Side-chain changes in a minibinder against a TY-Chap domain protein

The starting design is an 83-residue helical minibinder that lays its first two helices against a TY-Chap central domain-containing protein from Bacteroidales. All structures and effects on binding described here are computed predictions, not measurements.

Target sequence, possibly one domain of the protein: MTRHEMVVSVLQSLGFKPQIDDEGDIFIRYQMKTFYVMGSSSDDEDYLVVVFPQMYEVNEGEETKVLAVCNKITREIKLAKVYIDQTLKNVSAGCEFYYNGEESLKTCLDKAIEILGMVRLTFIKTMRSFD

Starting binder sequence: GDEVFEKVIEILKEIYPLEYPDDLQDELERFEDLVFKIFDDPNDKEKKKEFKEVMKELVEKLPKNPKVAKKIKKIYELVVENN

Modelled complex:
């Protein structure tokens, strides 16, 4: 069983409906958003990241405020990374983990998805109250 | 202002766990995104126009789920009336 096959199987057992895009990446639809399960850049087969890409579009002039809010949320929400991506135009979030076997993977995926599901609303509320 | 924003978030949380046909997922995602973009910049006429168009598409595609349609319509009204 490949890592891709195990991730798909575990996501299904958690009640998600994983799909594979044209690039071969695994994604789910959750809370009206698209979340990816990635790990293709790691030599560690026991390493994965759940990614919420482009959760917020950075407007001209708000870059410093956005960075401050990304930093605040990353410090305050367990396991969440919140960052401006390499385009400098979007905020994304990730929840990385190591796991040991299928049962550990199931727990880690379930928790990572739950954490990222709340991050966007927390980000938006924090941006709105920041000033 | 913040009371309306928090009410919209409460309604969104009620619809988040619901399941939708695949052909509605993109429209719902865009609808939800535009809600927050309009609160962020109420003077963005292009986003408000797009919001109206997305709502029209959703109304056409959600005839069989009146509970979800009602919640979507309530969010739309709150956003439009307060921005």
């Amino acid at each position: 069983m490949t890592r891709h096959e195990m991730v798909v199987s575990v996501l299904q057992s958690l009640g998600f409906k994983p799909q594979i895009d044209d690039e071969g990446d695994i994604f789910i639809r959750y809370q009206m958003k698209t979340f990816y399960v990635m790990g293709s850049s790691s030599d560690d087969e026991d390493y994965l990241v759940v990614v919420f890409p482009q959760m917020y579009e950075v407007n001209e002039g708000e870059e410093t405020k956005v960075l401050a809010v990304c930093n605040k949320i990353t410090r305050e929400i367990k396991l969440a990374k919140v960052y401006i991506d390499q385009t400098l135009k979007n905020v994304s979030a990730g929840c990385e983990f190591y796991y040991n076997g299928e049962e550990s993977l199931k727990t880690c995926l379930d928790k990572a998805i739950e954490i990222l599901g709340m991050v966007r609303l927390t980000f938006i509320k924090t941006m709105r109250s920041f000033d | 202002g913040d009371e309306v924003f928090e009410k919209v978030i409460e309604i969104l949380k009620e619809i988040y766990p619901l399941e939708y046909p695949d052909d509605l997922q993109d429209e719902l995602e865009r609808f939800e995104d535009l809600v927050f973009k309009i609160f962020d910049d109420p003077n963005d006429k292009e986003k408000k126009k797009e919001f109206k168009e997305v709502m029209k598409e959703l109304v056409e595609k959600l005839p069989k789920n009146p509970k979800v349609a009602k919640k979507i319509k309530k969010i739309y009204e709150l956003v439009v009336e307060n921005n």

On the binder's first helix, F5 and I9 rest against a target helix, while I15 and Y16 meet the target loop carrying M32. On its second, D26, E29, E32 and D33 form salt bridges among target R29, K33 and R120, and F36 lies on the target helix. Each trial alters the best binder so far, called the reference. Target residues are marked as such, and all others belong to the binder.

Q: I15, in the first helix, touches target M32. What does I15→L do?

A: It is predicted to be beneficial and becomes the reference. Leucine keeps that contact, while I9 gains target L121 and F36 loses target R120. Its different branching may fit the methionine better.

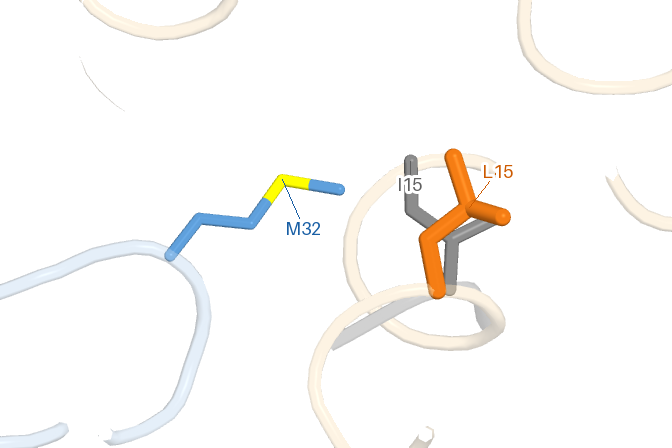
I15→L beside target M32, with the old side chain gray, the new one orange and target residues blue. Each close-up shows one of several predicted models, with close polar atoms joined by dashes; the text follows the consensus of the predictions, so the two can differ.

Q: Neighboring Y16 lies against target Q31, M32 and L121. How does Y16→Q fare?

A: The change is predicted to be severely damaging. Glutamine makes backbone-mediated hydrogen bonds with target Q31 and G117 but leaves target M32 and L121. Those bonds apparently cannot replace the tyrosine's packing.

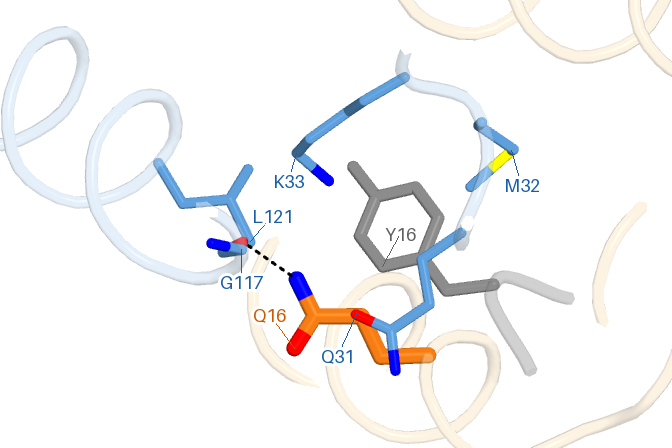
Y16→Q among target Q31, M32, K33, G117 and L121.

Q: E6, in the first helix, forms a salt bridge with target K125. What follows from E6→M?

A: The predicted effect is neutral, and E6 stays. Methionine rests against the same lysine, so nonpolar contact may offset the lost charge pair.

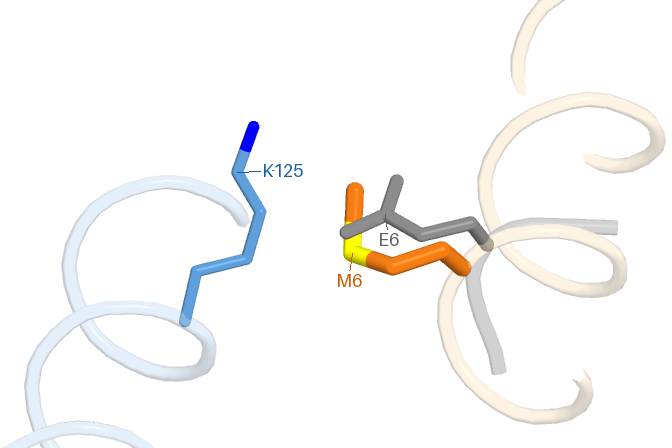
E6→M beside target K125.

Q: D2, in a loop, pairs with target R128. On the second helix, Q25 touches target R29 and D33 pairs with target R120, while loop residue P63 has no stable contact. What about D2→E/Q25→F/D33→N/P63→S?

A: The set is predicted to be deleterious and is dropped. E2 keeps its bridge and F25 covers target R29, M32 and K33, but N33 only hydrogen-bonds to target R120. E29 loses its bridge to target R29, and L15 and Y20 leave target M32. Weaker charge pairing may contribute, though no change is isolated.

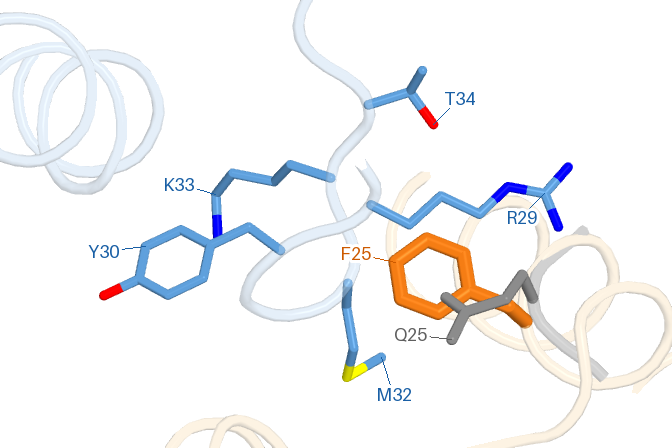
Q25→F near target R29, M32 and K33.

Q: Y16 spans target Q31, M32 and L121. What happens with Y16→T?

A: A strongly deleterious effect is predicted. Threonine makes no lasting target contact, and the bridge from D33 to target R120 disappears. The short, branched side chain probably cannot reach across the gap.

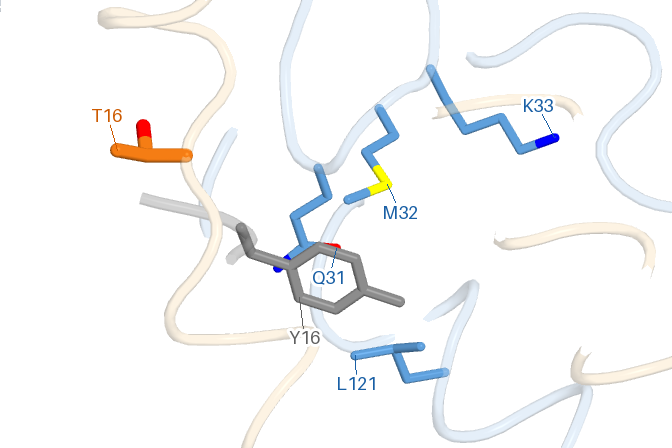
Y16→T with target Q31, M32, K33 and L121.

Q: D40 ends the second helix near target E62, another negative charge. What does D40→M do?

A: It is predicted to be highly advantageous and joins L15 in the reference. Methionine nestles against target Y56, I124, M127 and R128. It likely both relieves repulsion and covers a largely nonpolar patch. Elsewhere, Y16 gains a hydrogen bond to target K33.

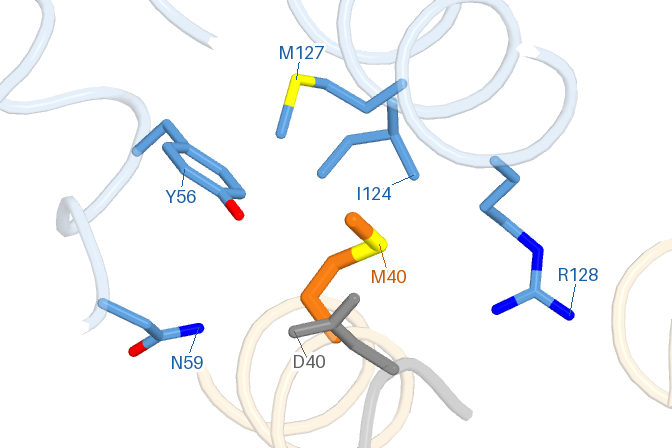
D40→M among target Y56, N59, I124, M127 and R128.

Q: L28, in the second helix, contacts target M32. How does L28→M compare?

A: It is predicted to be tolerated, without gain, and is not kept. M28 holds the same contact, while L12 replaces Y20 against target M32, suggesting an even exchange of nonpolar packing.

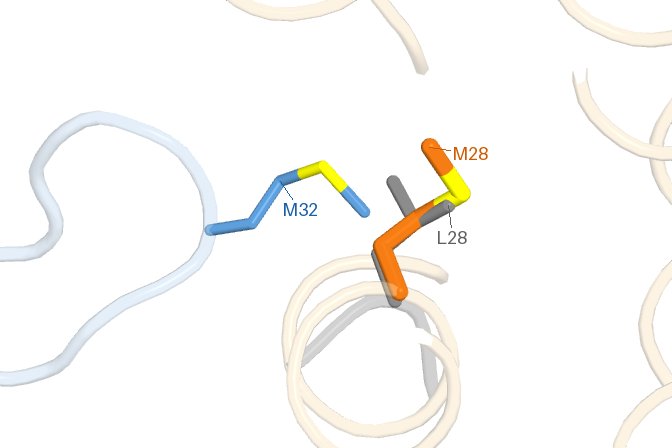
L28→M beside target M32.

Q: The backbone of Q25 now hydrogen-bonds to target R29. What does Q25→F do alone?

A: The prediction is neutral, so Q25 remains. The ring meets target R29, M32 and K33, but E29 loses its bridge to target R29 and Y20 leaves target M32. Gains and losses plausibly cancel.

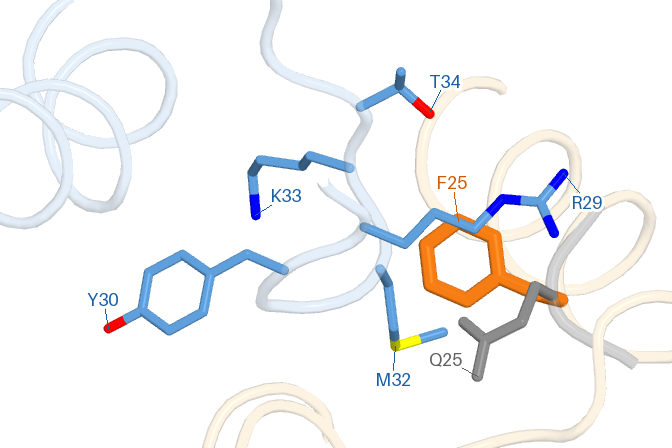
Q25→F with target R29, Y30, M32, K33 and T34.

Q: Y16 now touches target Q31 and M32 and hydrogen-bonds to target K33. What comes of Y16→D?

A: This is predicted to be very damaging. Aspartate retains only target Q31 and forms no bridge with the nearby lysine. It seems too short and polar to stand in for tyrosine.

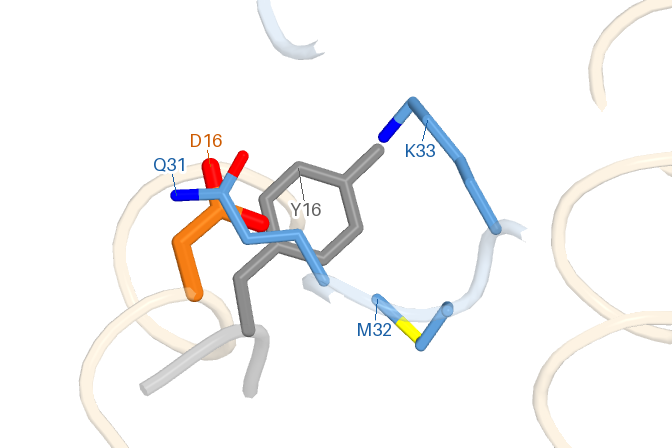
Y16→D near target Q31, M32 and K33.

Q: L15 touches target M32, E29 bridges to target R29, E32 bridges to target K33 and R120, and M40 covers the patch around target Y56. What about L15→E/E29→K/E32→Q/M40→Y?

A: The combination is predicted to be strongly deleterious. No reliable bound arrangement emerges, so new contacts cannot be described. Removing two acids that face positive residues is a plausible cause, but the four changes cannot be separated.

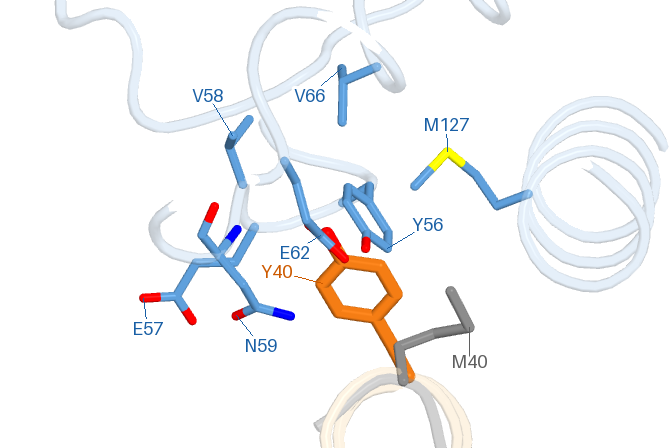
M40→Y overlaid on the reference pose, near target Y56, E57, N59, E62 and M127.

Q: K47, in the third helix, pairs with target E57. Does K47→N make a difference?

A: It is predicted to be neutral, and K47 is retained. Asparagine has no persistent target contact, which suggests that this salt bridge contributes little.

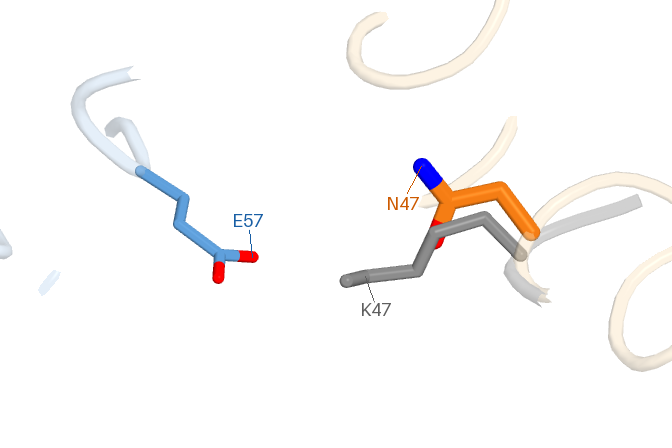
K47→N near target E57.

Q: Y16 and E32 both engage target M32 and K33. On the second helix, F36 touches target R120 and I124, and the F39 backbone bonds to target R128. How does Y16→E/E32→S/F36→L/F39→L fare?

A: Together they are predicted to be severely damaging. E16 bridges to target K33 but leaves target M32, and S32 trades two salt bridges for a hydrogen bond to target R120. L36 still meets the target helix, while L39 only grazes target R128. Lost aromatic bulk and charge pairing may both matter.

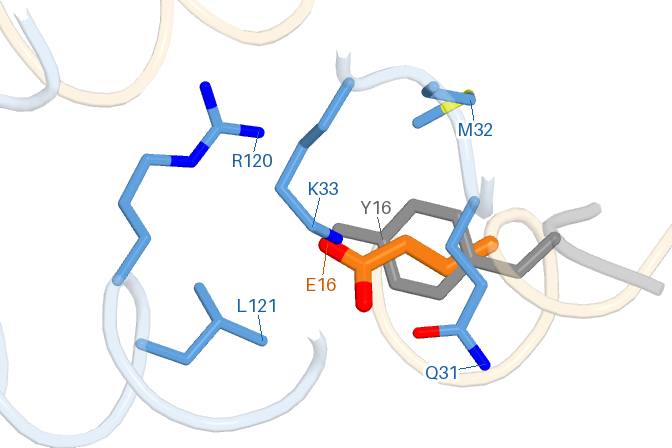
Y16→E among target Q31, M32, K33, R120 and L121.

Q: E32 rests on target M32 and pairs with target K33 and R120. What does E32→W do?

A: The predicted result is highly deleterious. Tryptophan keeps only target M32, and Y16 loses its hold on target M32 and K33. The large ring probably disturbs its neighbors, besides removing both salt bridges.

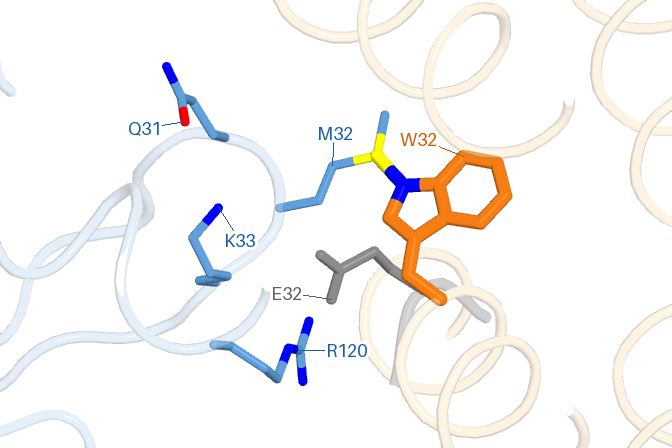
E32→W with target Q31, M32, K33 and R120.

Q: I9 touches target L121, Y16 and E32 flank target M32, and K47 pairs with target E57. What follows from I9→V/Y16→W/E32→A/K47→A?

A: This set is predicted to be very damaging. V9 keeps its contact and W16 reaches target Q31, M32 and L121, but the hydrogen bond from position 16 to target K33 goes, as do the bridges from positions 32 and 47. Since K47 seemed dispensable earlier, positions 16 and 32 are likelier causes.

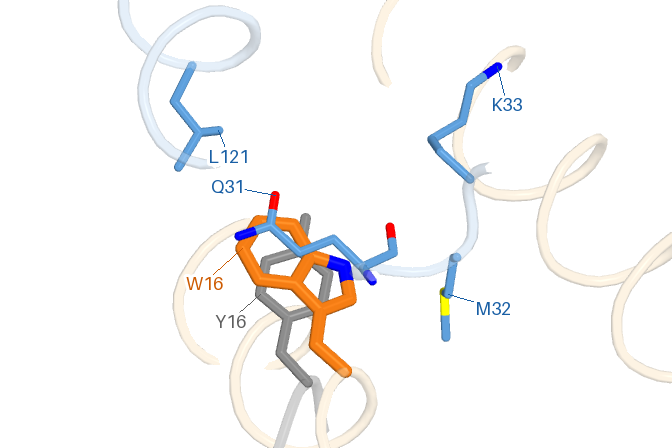
Y16→W among target Q31, M32, K33 and L121.

Q: Y16 engages target Q31, M32 and K33. What is the effect of Y16→A?

A: It is predicted to be strongly deleterious. Alanine touches only target Q31, and E29 loses a hydrogen bond to the backbone of target T34. Tyrosine may therefore support nearby contacts as well as making its own.

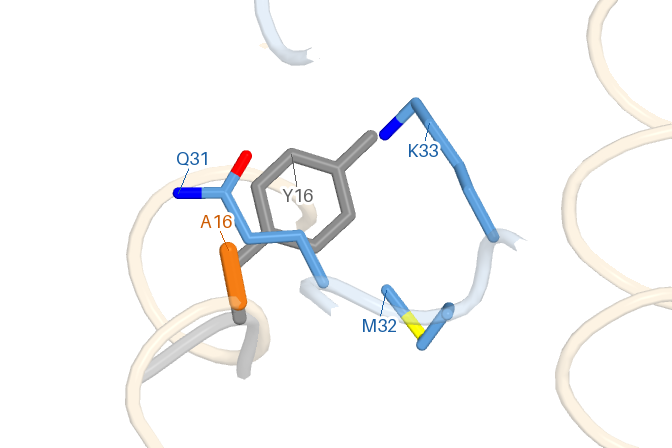
Y16→A near target Q31, M32 and K33.

Q: E6 pairs with target K125, I9 touches target L121, Q25 bonds to target R29, and E32 bridges to target K33 and R120. What about E6→W/I9→M/Q25→D/E32→D?

A: A severely damaging effect is predicted. Yet W6 and M9 touch the same partners, D25 adds a bridge to target R29, and D32 keeps both bridges, so these contacts do not explain the result. Hydrogen bonds from Y16 to target K33 and from E29 to target T34 vanish, perhaps reflecting a shifted fit.

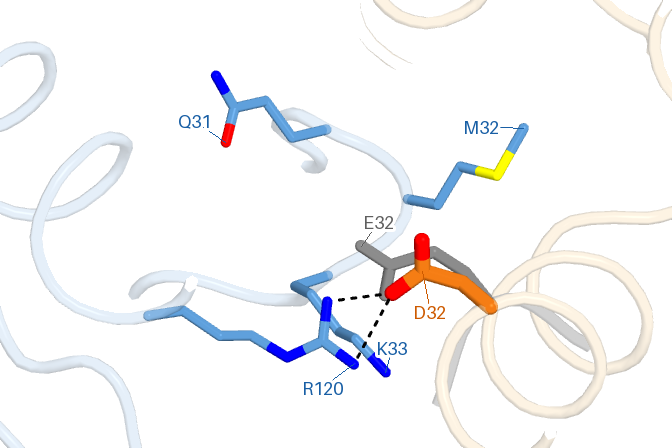
E32→D with target Q31, M32, K33 and R120.

Q: D2 pairs with target R128, and first-helix K13 grazes target L121. E29 engages target R29, M32, K33 and T34, while M40 covers target Y56, I124, M127 and R128. How does D2→E/K13→F/E29→A/M40→L compare?

A: It is predicted to be highly deleterious. E2 keeps its bridge and F13 leans on target L121, but A29 scarcely reaches the target, and L40 retains only target Y56 and I124. Losses at positions 29 and 40 are plausible causes, though neither is isolated.

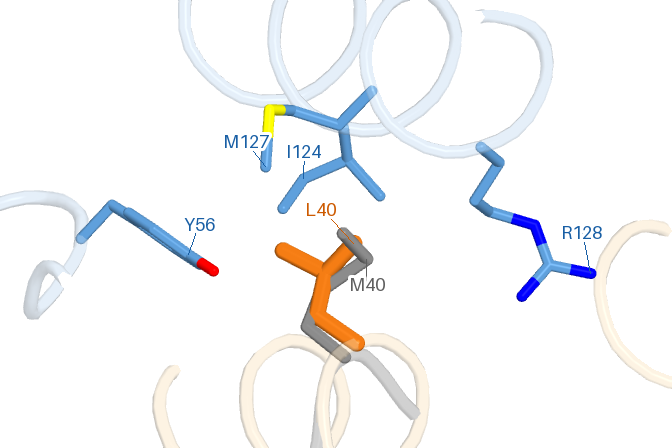
M40→L among target Y56, I124, M127 and R128.

Q: L28 touches target M32, second-helix K37 brushes target E57, loop residue D41 rests on target N59, and fourth-helix K74 has no stable contact. What does L28→M/K37→A/D41→N/K74→E do?

A: The set is predicted to be advantageous and becomes the reference. N41 adds a hydrogen bond to target N59, M28 and L12 meet target M32, and A37 and E74 make no lasting contact. L28→M alone was neutral, so the new bond or removal of an acid near target E62 may help, but credit cannot be assigned.

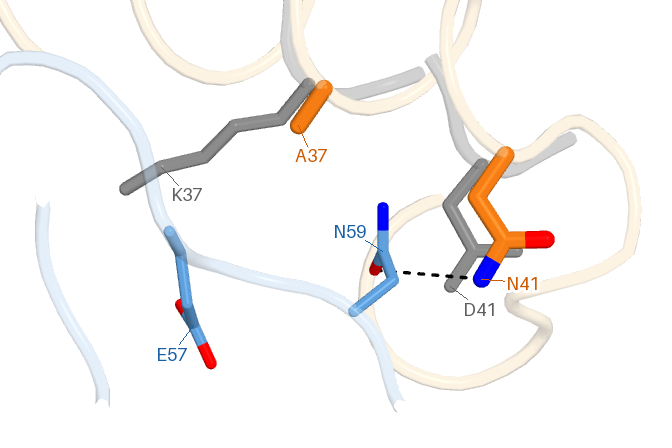
D41→N and K37→A near target E57 and N59.

The best design overall carries I15→L/L28→M/K37→A/D40→M/D41→N/K74→E. Its interface is modelled with confidence, and it is predicted to bind far better than the start.

Final binder sequence: GDEVFEKVIEILKELYPLEYPDDLQDEMERFEDLVFAIFMNPNDKEKKKEFKEVMKELVEKLPKNPKVAKKIKEIYELVVENN

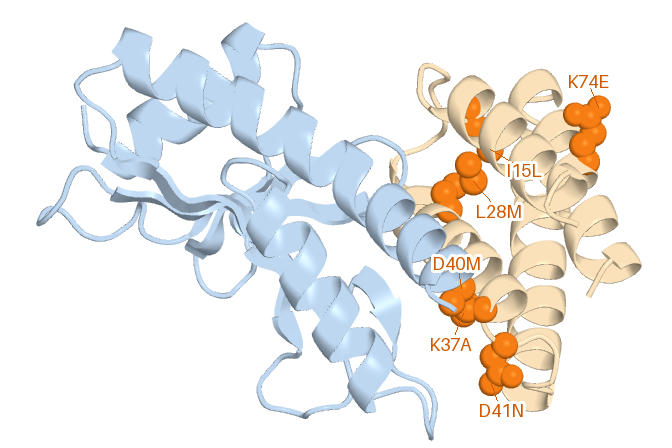
The final complex, with the target pale blue, the binder pale orange and side chains that differ from the start as orange spheres.

Against this target, the predictions favor two areas of nonpolar packing supported by acidic side chains. One surrounds target M32, with leucine at binder position 15, leucine or methionine at 28, and tyrosine at 16 supplying both a ring and a hydrogen bond. The other lies over target Y56, I124 and M127, where methionine at 40 is strongly preferred to aspartate, with F5 and F36 covering the adjoining helix. Glutamates at 29 and 32, backed by D26 and D33, suit target R29, K33 and R120. Asparagine at 41 is favored only as part of a group, while positions 6, 25 and 47 show some freedom.

The predictions argue against replacing Y16, putting an acid at 40 or placing a bulky ring at 32. Less directly, the combined trials also discourage shortening or neutralizing the glutamates at 29 and 32.